Nanobody recognition of a four-helix bundle protein from Cytophagales

A helical surface poses an awkward problem for a binder. Most of its backbone is already hydrogen-bonded within the helices, so recognition depends largely on fitting among side chains. On this four-helix bundle protein from Cytophagales, the site mixed aromatic and aliphatic groups, which favor burial, with flexible lysines and arginines, whose charges need water or a polar partner. The binder, a 120-residue nanobody, had to accommodate both. All complexes described here were modelled, and the binding outcomes are predictions drawn from them, not measurements.

Target sequence: MDDLEKRLKMFMLRCVKVCRTLPKEYEAQHFAHQLIRSSSSAAANFRAVRRGRSQKEFFAKLSVTLEELDESLFWLETIVFTEIVPERRLKELIDEGYQVLKILSKSRKTVSD

Starting nanobody sequence: DVQLVESGGGLVQPGGSLRLSCAASGDLSSVWLMGWYRQAPGKQRELVATINIFGLTNYADSVKGRFTISRDNAKNTVYLQMNSLRPEDTAVYYCNAEAATRGGDDLDYWGQGTLVTVSS

The predicted pose of the binder on its target:
Amino acid sequence: MDDLEKRLKMFMLRCVKVCRTLPKEYEAQHFAHQLIRSSSSAAANFRAVRRGRSQKEFFAKLSVTLEELDESLFWLETIVFTEIVPERRLKELIDEGYQVLKILSKSRKTVSD
Amino acid sequence: DVQLVESGGGLVQPGGSLRLSCAASGDLSSVWLMGWYRQAPGKQRELVATINIFGLTNYADSVKGRFTISRDNAKNTVYLQMNSLRPEDTAVYYCNAEAATRGGDDLDYWGQGTLVTVSS
């Protein structure tokens, strides 16, 4: 279907671009640091999912991907909630993140394991 | 929206084989699961087989070992290889795609169905 590895890399890139536009204030920079860490971790761990040596390793890496993507969404929503960036600017990025999260979460659950 | 077109149904003798195809088109970006369901006259539609975005498959007990679901990502097509067919496999076979939505329930897309008749 779609190349989810590319989608997560693009999600990470868009998060980096958001962080470049944030004010230099302490809280905004803290959120930026956390967002970059979590979004890059999600992309990196998903890349490892496709290269797993066992079903156990596949599920472990996929679980980390889901946790880091969910955390990225938390930080994006925090940036909106604290009014650092208006919702309309982040809505499409947040929607993409949730769509990918739901796709991966549901795909993990359909496996007999 | 997602459009699904089934093909490959027909009349076959018991013990025979058929391969069903389901060509998917439209916006497939949210599709996470595709599969085949079947409905015999007077019965409820039942799951036959599914395949997810990772290629992981699931089968109804009644078809395990006889049917194989597969996909061709380049063609956006899902197949059902049906071997050792029995009269009780006679049904209209429907392709299904489940799409994940952000805000609510998943969306199901259905093809028009293709008739498989197993009879001498």

Numbering runs sequentially along each chain and follows no antibody scheme. In the starting model, the nanobody's CDR1 loop lay against the target helix running from Q99 to T110, CDR2 reached a hydrophobic patch around the target's F58, and CDR3 met charged target residues including K102 and K106. Every mutation was made in the nanobody, and each mutant was compared with the template, meaning the best design up to that point.

The first mutant, S29K/N52I, altered CDR1 and CDR2. S29 had hydrogen-bonded through its backbone to the target's R7, and N52 to the target's T110 and the backbone of S107. The mutant was predicted to bind far more weakly, and no reliable complex emerged. Isoleucine cannot supply the hydrogen bonds of an amide, and the lysine may have been repelled by the target's R7, but the two effects could not be separated.

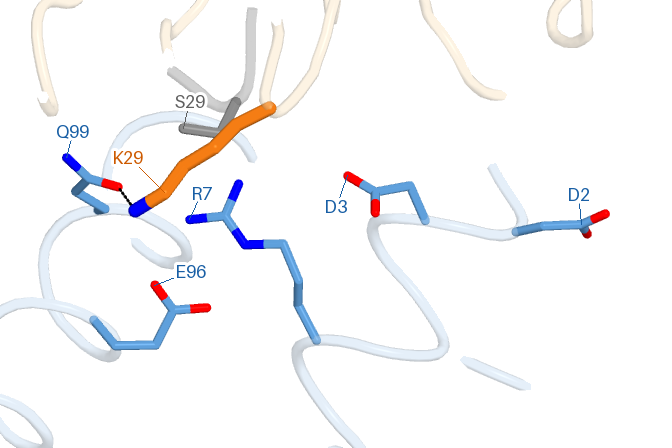
S29K is shown near target residues D2, D3, R7, E96 and Q99, with the old side chain in gray, the new one in orange and the target's residues in blue. Dashes in these pictures mark polar contacts in a single prediction; some don't hold up in repeat predictions, and the text doesn't count them.

V31P replaced a CDR1 valine that had only grazed the target's M1. It underperformed in silico. The proline found no lasting contact and the nanobody shifted, forming new hydrogen bonds to the target's D3 and Q99 while losing those from S29 to the target's R7 and from N52 to the target's S107 backbone. Proline restricts backbone geometry, which may explain why a peripheral position disturbed so much.

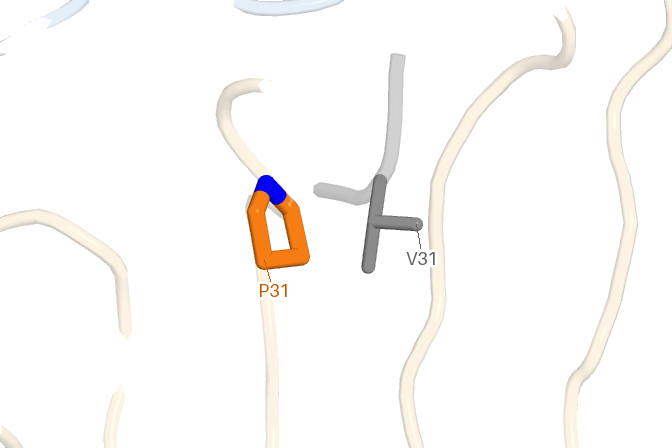
V31P is shown in close-up, with no target residue near enough to be drawn.

In L33P/G104S, the CDR1 leucine had made no steady contact with the target, while the CDR3 glycine had formed a backbone hydrogen bond to the target's K102. The modelled interaction became much weaker, with no dependable placement of the nanobody. Both mutations narrow the conformations open to the backbone, so either could have reshaped a binding loop.

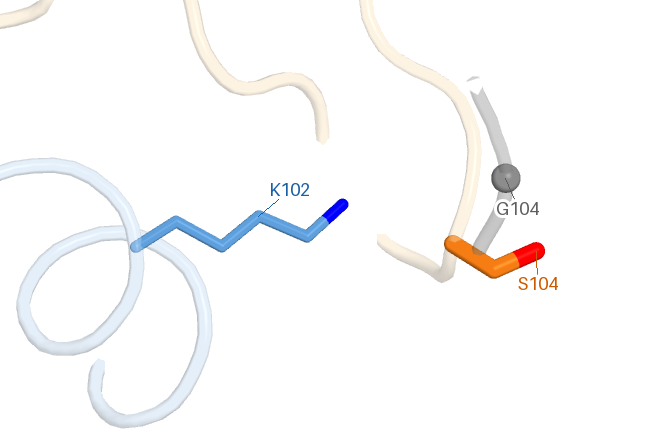
G104S is shown beside the target's K102.

S30R/T57I exchanged a CDR1 serine that had rested against the target's Q99 and a CDR2 threonine without a regular partner. The pair was predicted to diminish binding sharply, and the complex could not be modelled with confidence. A bulky cation may have fitted poorly where serine had sat on this lysine-rich helix, although a contribution from T57I could not be excluded.

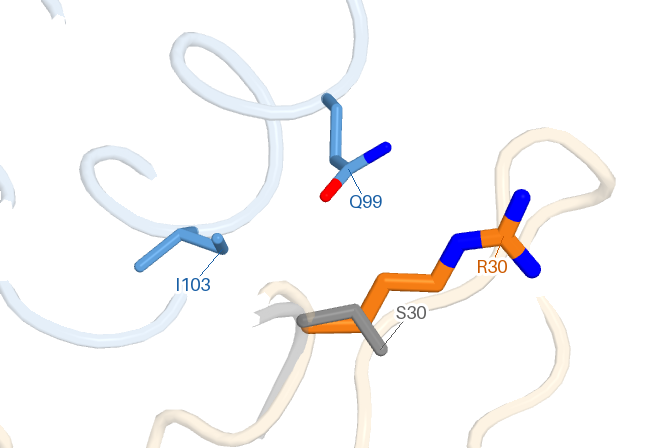
S30R is shown with the target's Q99 and I103.

T101Y put an aromatic ring on a CDR3 residue that had bonded to the target's K102 through its backbone. This mutant was predicted to bind more weakly. The backbone bond survived, and elsewhere S30 gained a hydrogen bond to the target's Q99 and framework residue R71 touched the target's M1. The ring itself found no partner, but the contacts did not explain the decline.

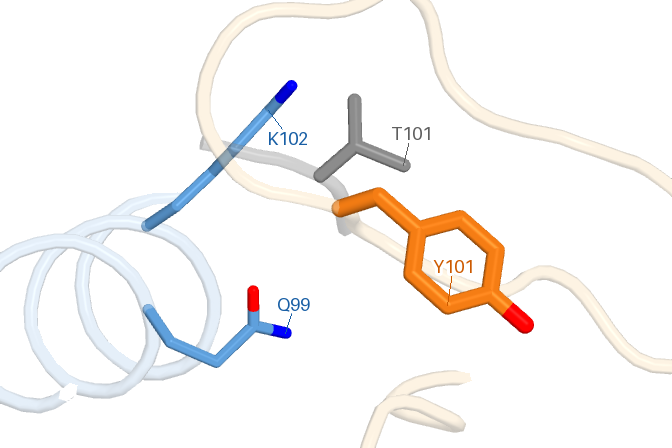
T101Y is shown with the target's Q99 and K102.

S30V/W32I changed two CDR1 residues. S30 had leaned on the target's Q99, and W32 had spread across the target's I103, K106, S107 and T110. The mutant underperformed badly in silico and yielded no trustworthy pose. A compact isoleucine probably could not cover successive helical turns as the flat indole had, though valine also removed the hydroxyl at position 30.

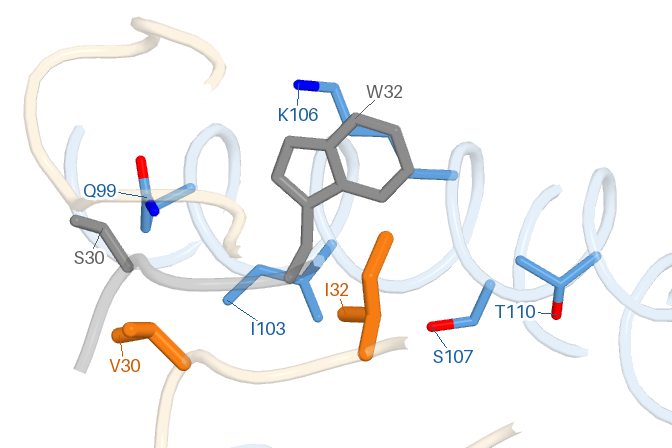
W32I and S30V are shown with target residues Q99, I103, K106, S107 and T110.

A100K/R102S fell within CDR3. A100 had nestled against the target's K102 and I103, while R102 had formed salt bridges with the target's E77 and D95 and lain against Y98. Predicted binding dropped steeply, and the model settled on no credible arrangement. The mutant had both lost a partner for the target's acids and placed a cation beside a target lysine, and either could have been costly.

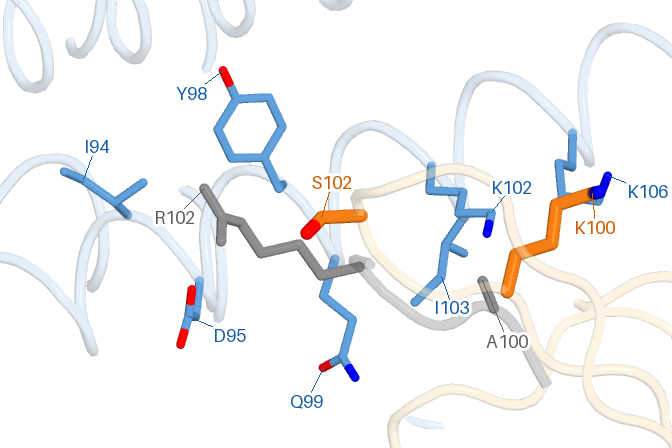
A100K and R102S, with the mutant laid onto the earlier design's pose, are shown among target residues I94, D95, Y98, Q99, K102, I103 and K106.

A100V enlarged the same alanine, next to the target's K102 and I103, by two methyl groups. It was predicted to boost binding and became the template. Valine kept those contacts, reached the target's K106 and formed a backbone hydrogen bond to the target's Q99. The loop adjusted as well: T101 lost its bond to the target's K102, and R102 traded the target's D95 for E96, coming close to the like-charged R7. Lysine side chains are hydrocarbon for most of their length, and valine probably filled the space between these stems and the isoleucine better than alanine had.

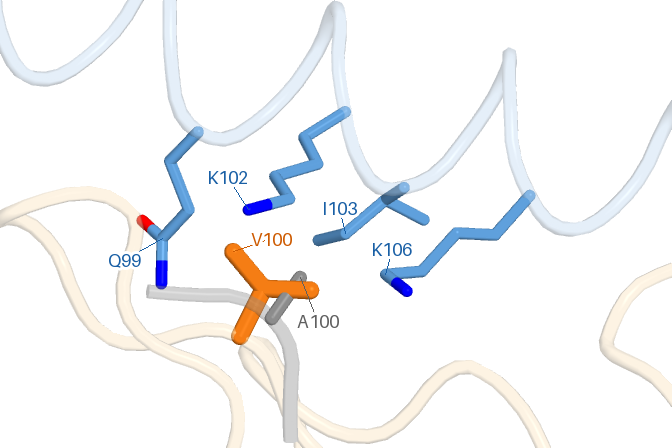
A100V is shown with target residues Q99, K102, I103 and K106.

E98K/V100A reversed the charge of a CDR3 glutamate that had no stable target contact, and trimmed the valine lying against the target's K102, I103 and K106. The modelled interaction weakened, so V100 stayed. K98 likewise found no partner, while alanine kept the backbone bond to the target's Q99 but packed only against K102. The lost packing was the likelier cause, given the result of A100V alone.

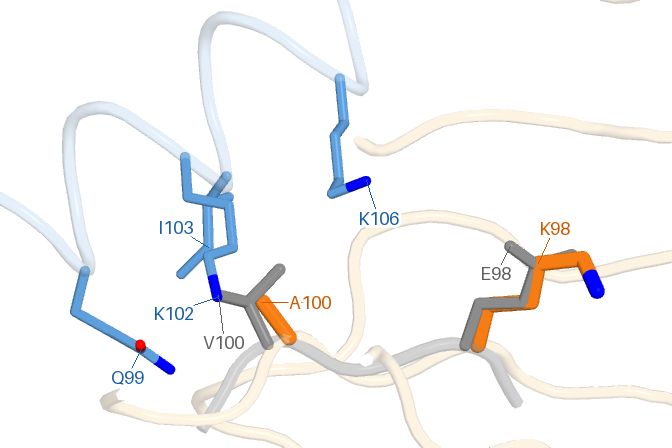
V100A and E98K are shown with target residues Q99, K102, I103 and K106.

F54V/D106S involved both the nonpolar and the charged parts of the site. F54 in CDR2 had sat among the target's F46, F58, L62 and S107, and D106 in CDR3 had paired with the target's K102 and K106. The mutant was predicted to bind much more weakly, and no convincing complex was obtained. Valine was presumably too short to fill the aromatic patch, and serine could not offset the lysines' charge, but their shares in the loss remained unknown.

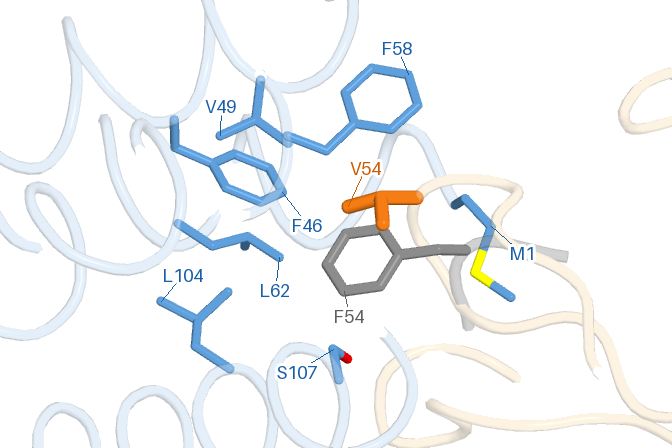
F54V is shown with target residues M1, F46, V49, F58, L62, L104 and S107.

In S29D/R102K, the serine had bonded through its backbone to the target's R7. The arginine, also near that residue, had formed a salt bridge with the target's E96 and hydrogen bonds to the target's Q99 and E92 backbone. This combination underperformed by a wide margin in silico. D29 gained a salt bridge to the target's R7 and a hydrogen bond to Q99, but approached the like-charged E96. K102 of the nanobody merely brushed the target's Q99, and W32 and I53 both lost packing against the helix. Lysine apparently could not reproduce the guanidinium group's network, although the aspartate may also have pulled CDR1 out of place.

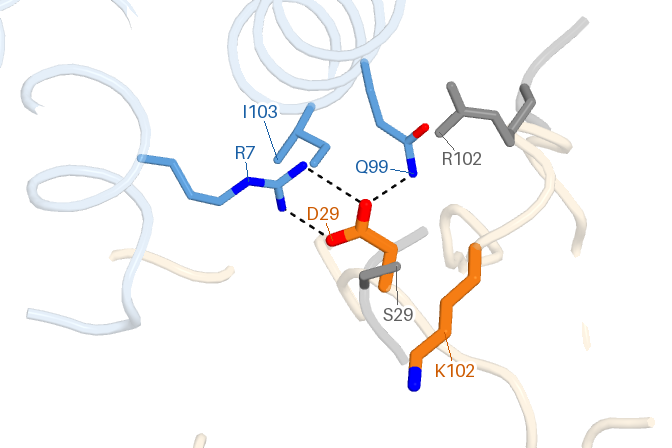
R102K and S29D, with the old binder laid onto the new pose, are shown with target residues R7, Q99 and I103.

W32Y/I53V made two neighboring side chains smaller. W32 had covered the target's I103, K106, S107 and T110, and I53 in CDR2 had touched the target's L4 and S107. The mutant was predicted to bind more tightly and was carried forward. Tyrosine retained the tryptophan's partners, valine still met the target's L4, and both formed backbone hydrogen bonds to the target's S107. L33 and N58 also engaged the target's T110, and S30 bonded to the target's Q99, though R102 lost some contacts. Reduced bulk may have let the loops settle closer to the helix, but neither mutation could be credited alone.

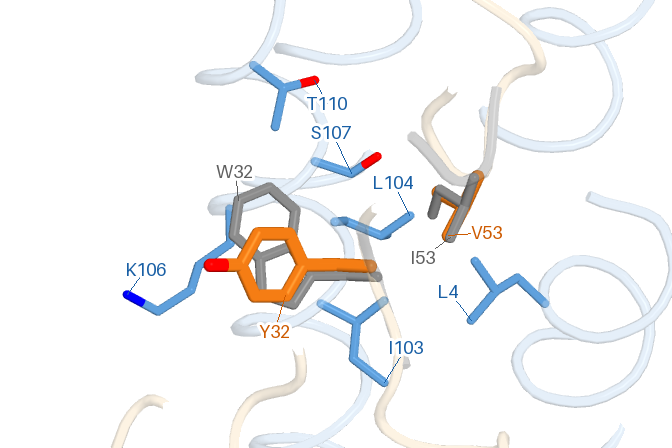
W32Y and I53V are shown with target residues L4, I103, L104, K106, S107 and T110.

G103E added an acid to CDR3 where glycine had lightly touched the target's K102. Predicted binding was essentially unchanged, and the template was kept. The glutamate made no persistent contact, suggesting that an opposite charge near a lysine achieves little unless the two actually pair.

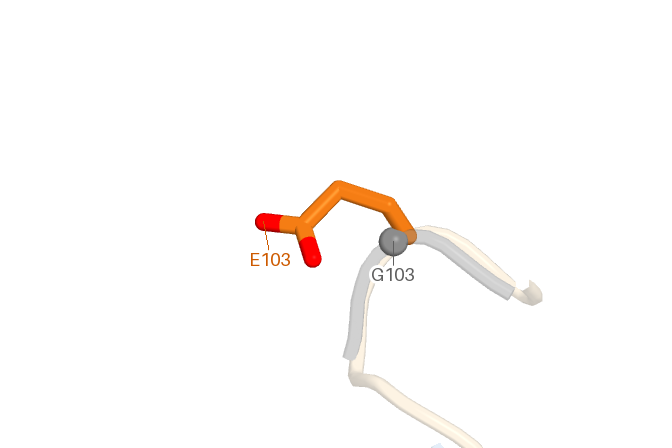
G103E is shown in close-up, with no target residue within drawing range.

E98K/G104Q changed the CDR3 glutamate, still without a target partner, and a glycine that by then only skimmed the target's K102. It outperformed the template in silico and replaced it. K98 made no steady contact, and Q104 scarcely reached the target's K106. Nearby, however, T101 regained its backbone bond to the target's K102 and R102 its salt bridge with the target's D95, despite nearing K91, while V100 lost its bond to the target's Q99. The benefit was probably indirect, through the shape of the loop. Since E98K had also appeared in a mutant predicted to be weaker, its own role remained uncertain.

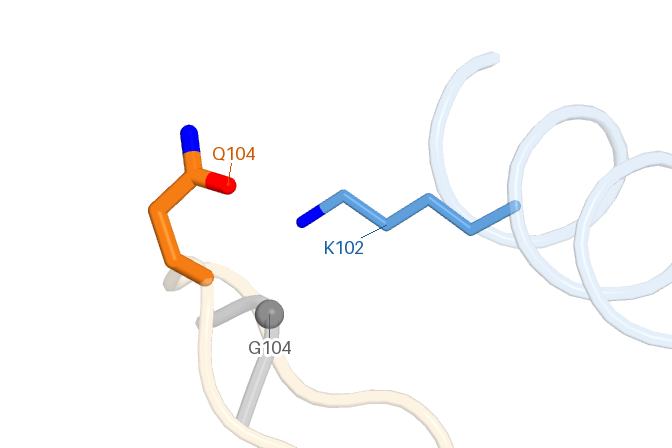
G104Q is shown beside the target's K102.

Y32W restored tryptophan where tyrosine had packed against the target's I103, K106 and S107 and bonded through its backbone to S107. The modelled interaction stayed about the same, and tyrosine was retained. The indole extended to the target's T110, but the backbone bond disappeared, as did contacts made by S30 and L33. Either ring thus seemed adequate, hinting that I53V had contributed to the earlier gain, although CDR3 had since changed.

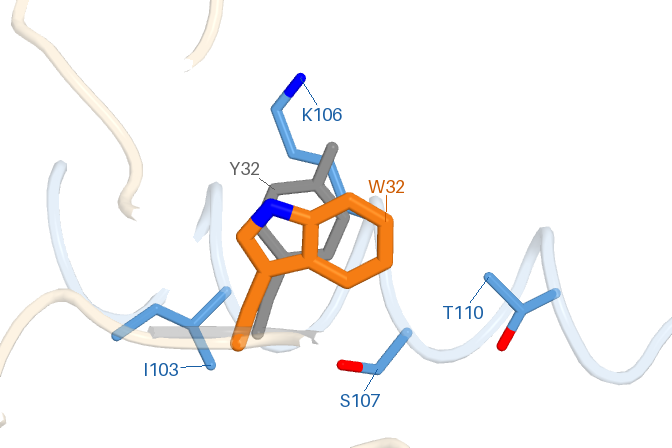
Y32W is shown with target residues I103, K106, S107 and T110.

L33T/T101V swapped polarity at two positions. L33 had come to rest on the target's T110, and T101 had held its backbone bond to the target's K102. The mutant was predicted to diminish binding greatly. T33 still touched the target's T110, but V101 barely met the target's K102, and R102 lost its own backbone bond to that lysine. The threonine hydroxyl at position 101 may have helped organize CDR3, which would also fit the result with tyrosine, though L33T could have shared responsibility.

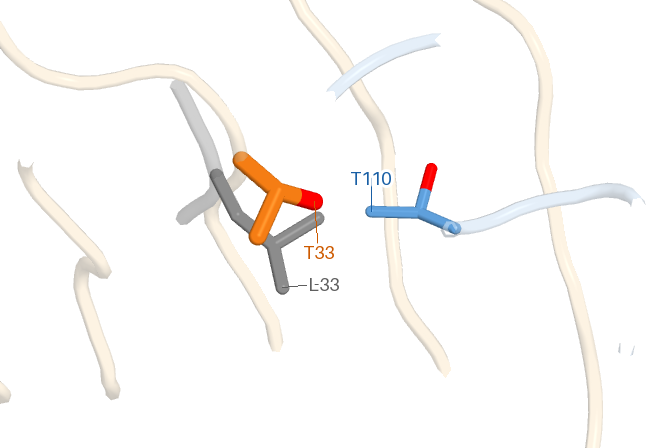
L33T is shown beside the target's T110.

The best design overall was therefore the template carrying W32Y/I53V/E98K/A100V/G104Q. It was predicted to bind far more tightly than the starting nanobody, with a confidently modelled interface.

Final nanobody sequence: DVQLVESGGGLVQPGGSLRLSCAASGDLSSVYLMGWYRQAPGKQRELVATINVFGLTNYADSVKGRFTISRDNAKNTVYLQMNSLRPEDTAVYYCNAKAVTRGQDDLDYWGQGTLVTVSS

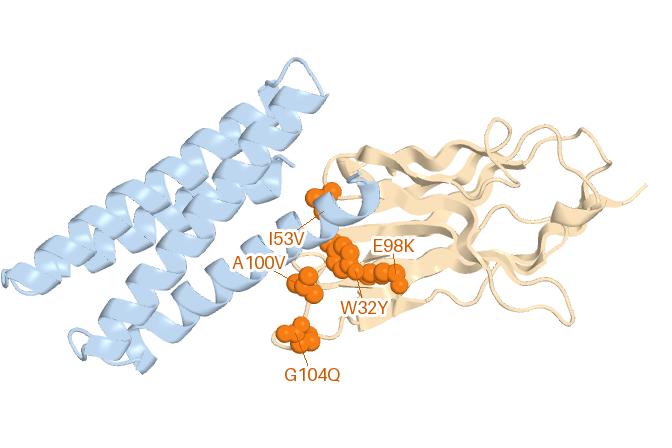
The whole final complex is shown with the target in pale blue, the nanobody in pale orange and the side chains that differ from the start as orange spheres.

Taken together, the predictions favored close nonpolar packing along the target helix from K102 to V111, secured by hydrogen bonds to S107 and T110. On the nanobody, this meant tyrosine or tryptophan at position 32, valine at 53 and the modest hydrophobic bulk of valine at 100. The best model also kept F54 in the patch formed by the target's F46, F58, L62 and L104, with L56 alongside and the amide of N52 bonded to the helix. At the charged edge, it held R102 against the target's D95, D106 against the target's K106 and T101 against the target's K102. Support for several of these residues came only from double mutants, so their individual importance was less certain.

The predictions disfavored proline in CDR1, replacement of T101 with tyrosine or valine, and mutants that removed an aromatic ring at 32 or 54 or the arginine at 102. Mutants placing a new cation at 29, 30 or 100, close to the target's own positive charges, also fared poorly, though always alongside a second change. What this target favored in the models was a snug fit with polar groups that met definite partners, and extra size or charge alone brought no evident benefit.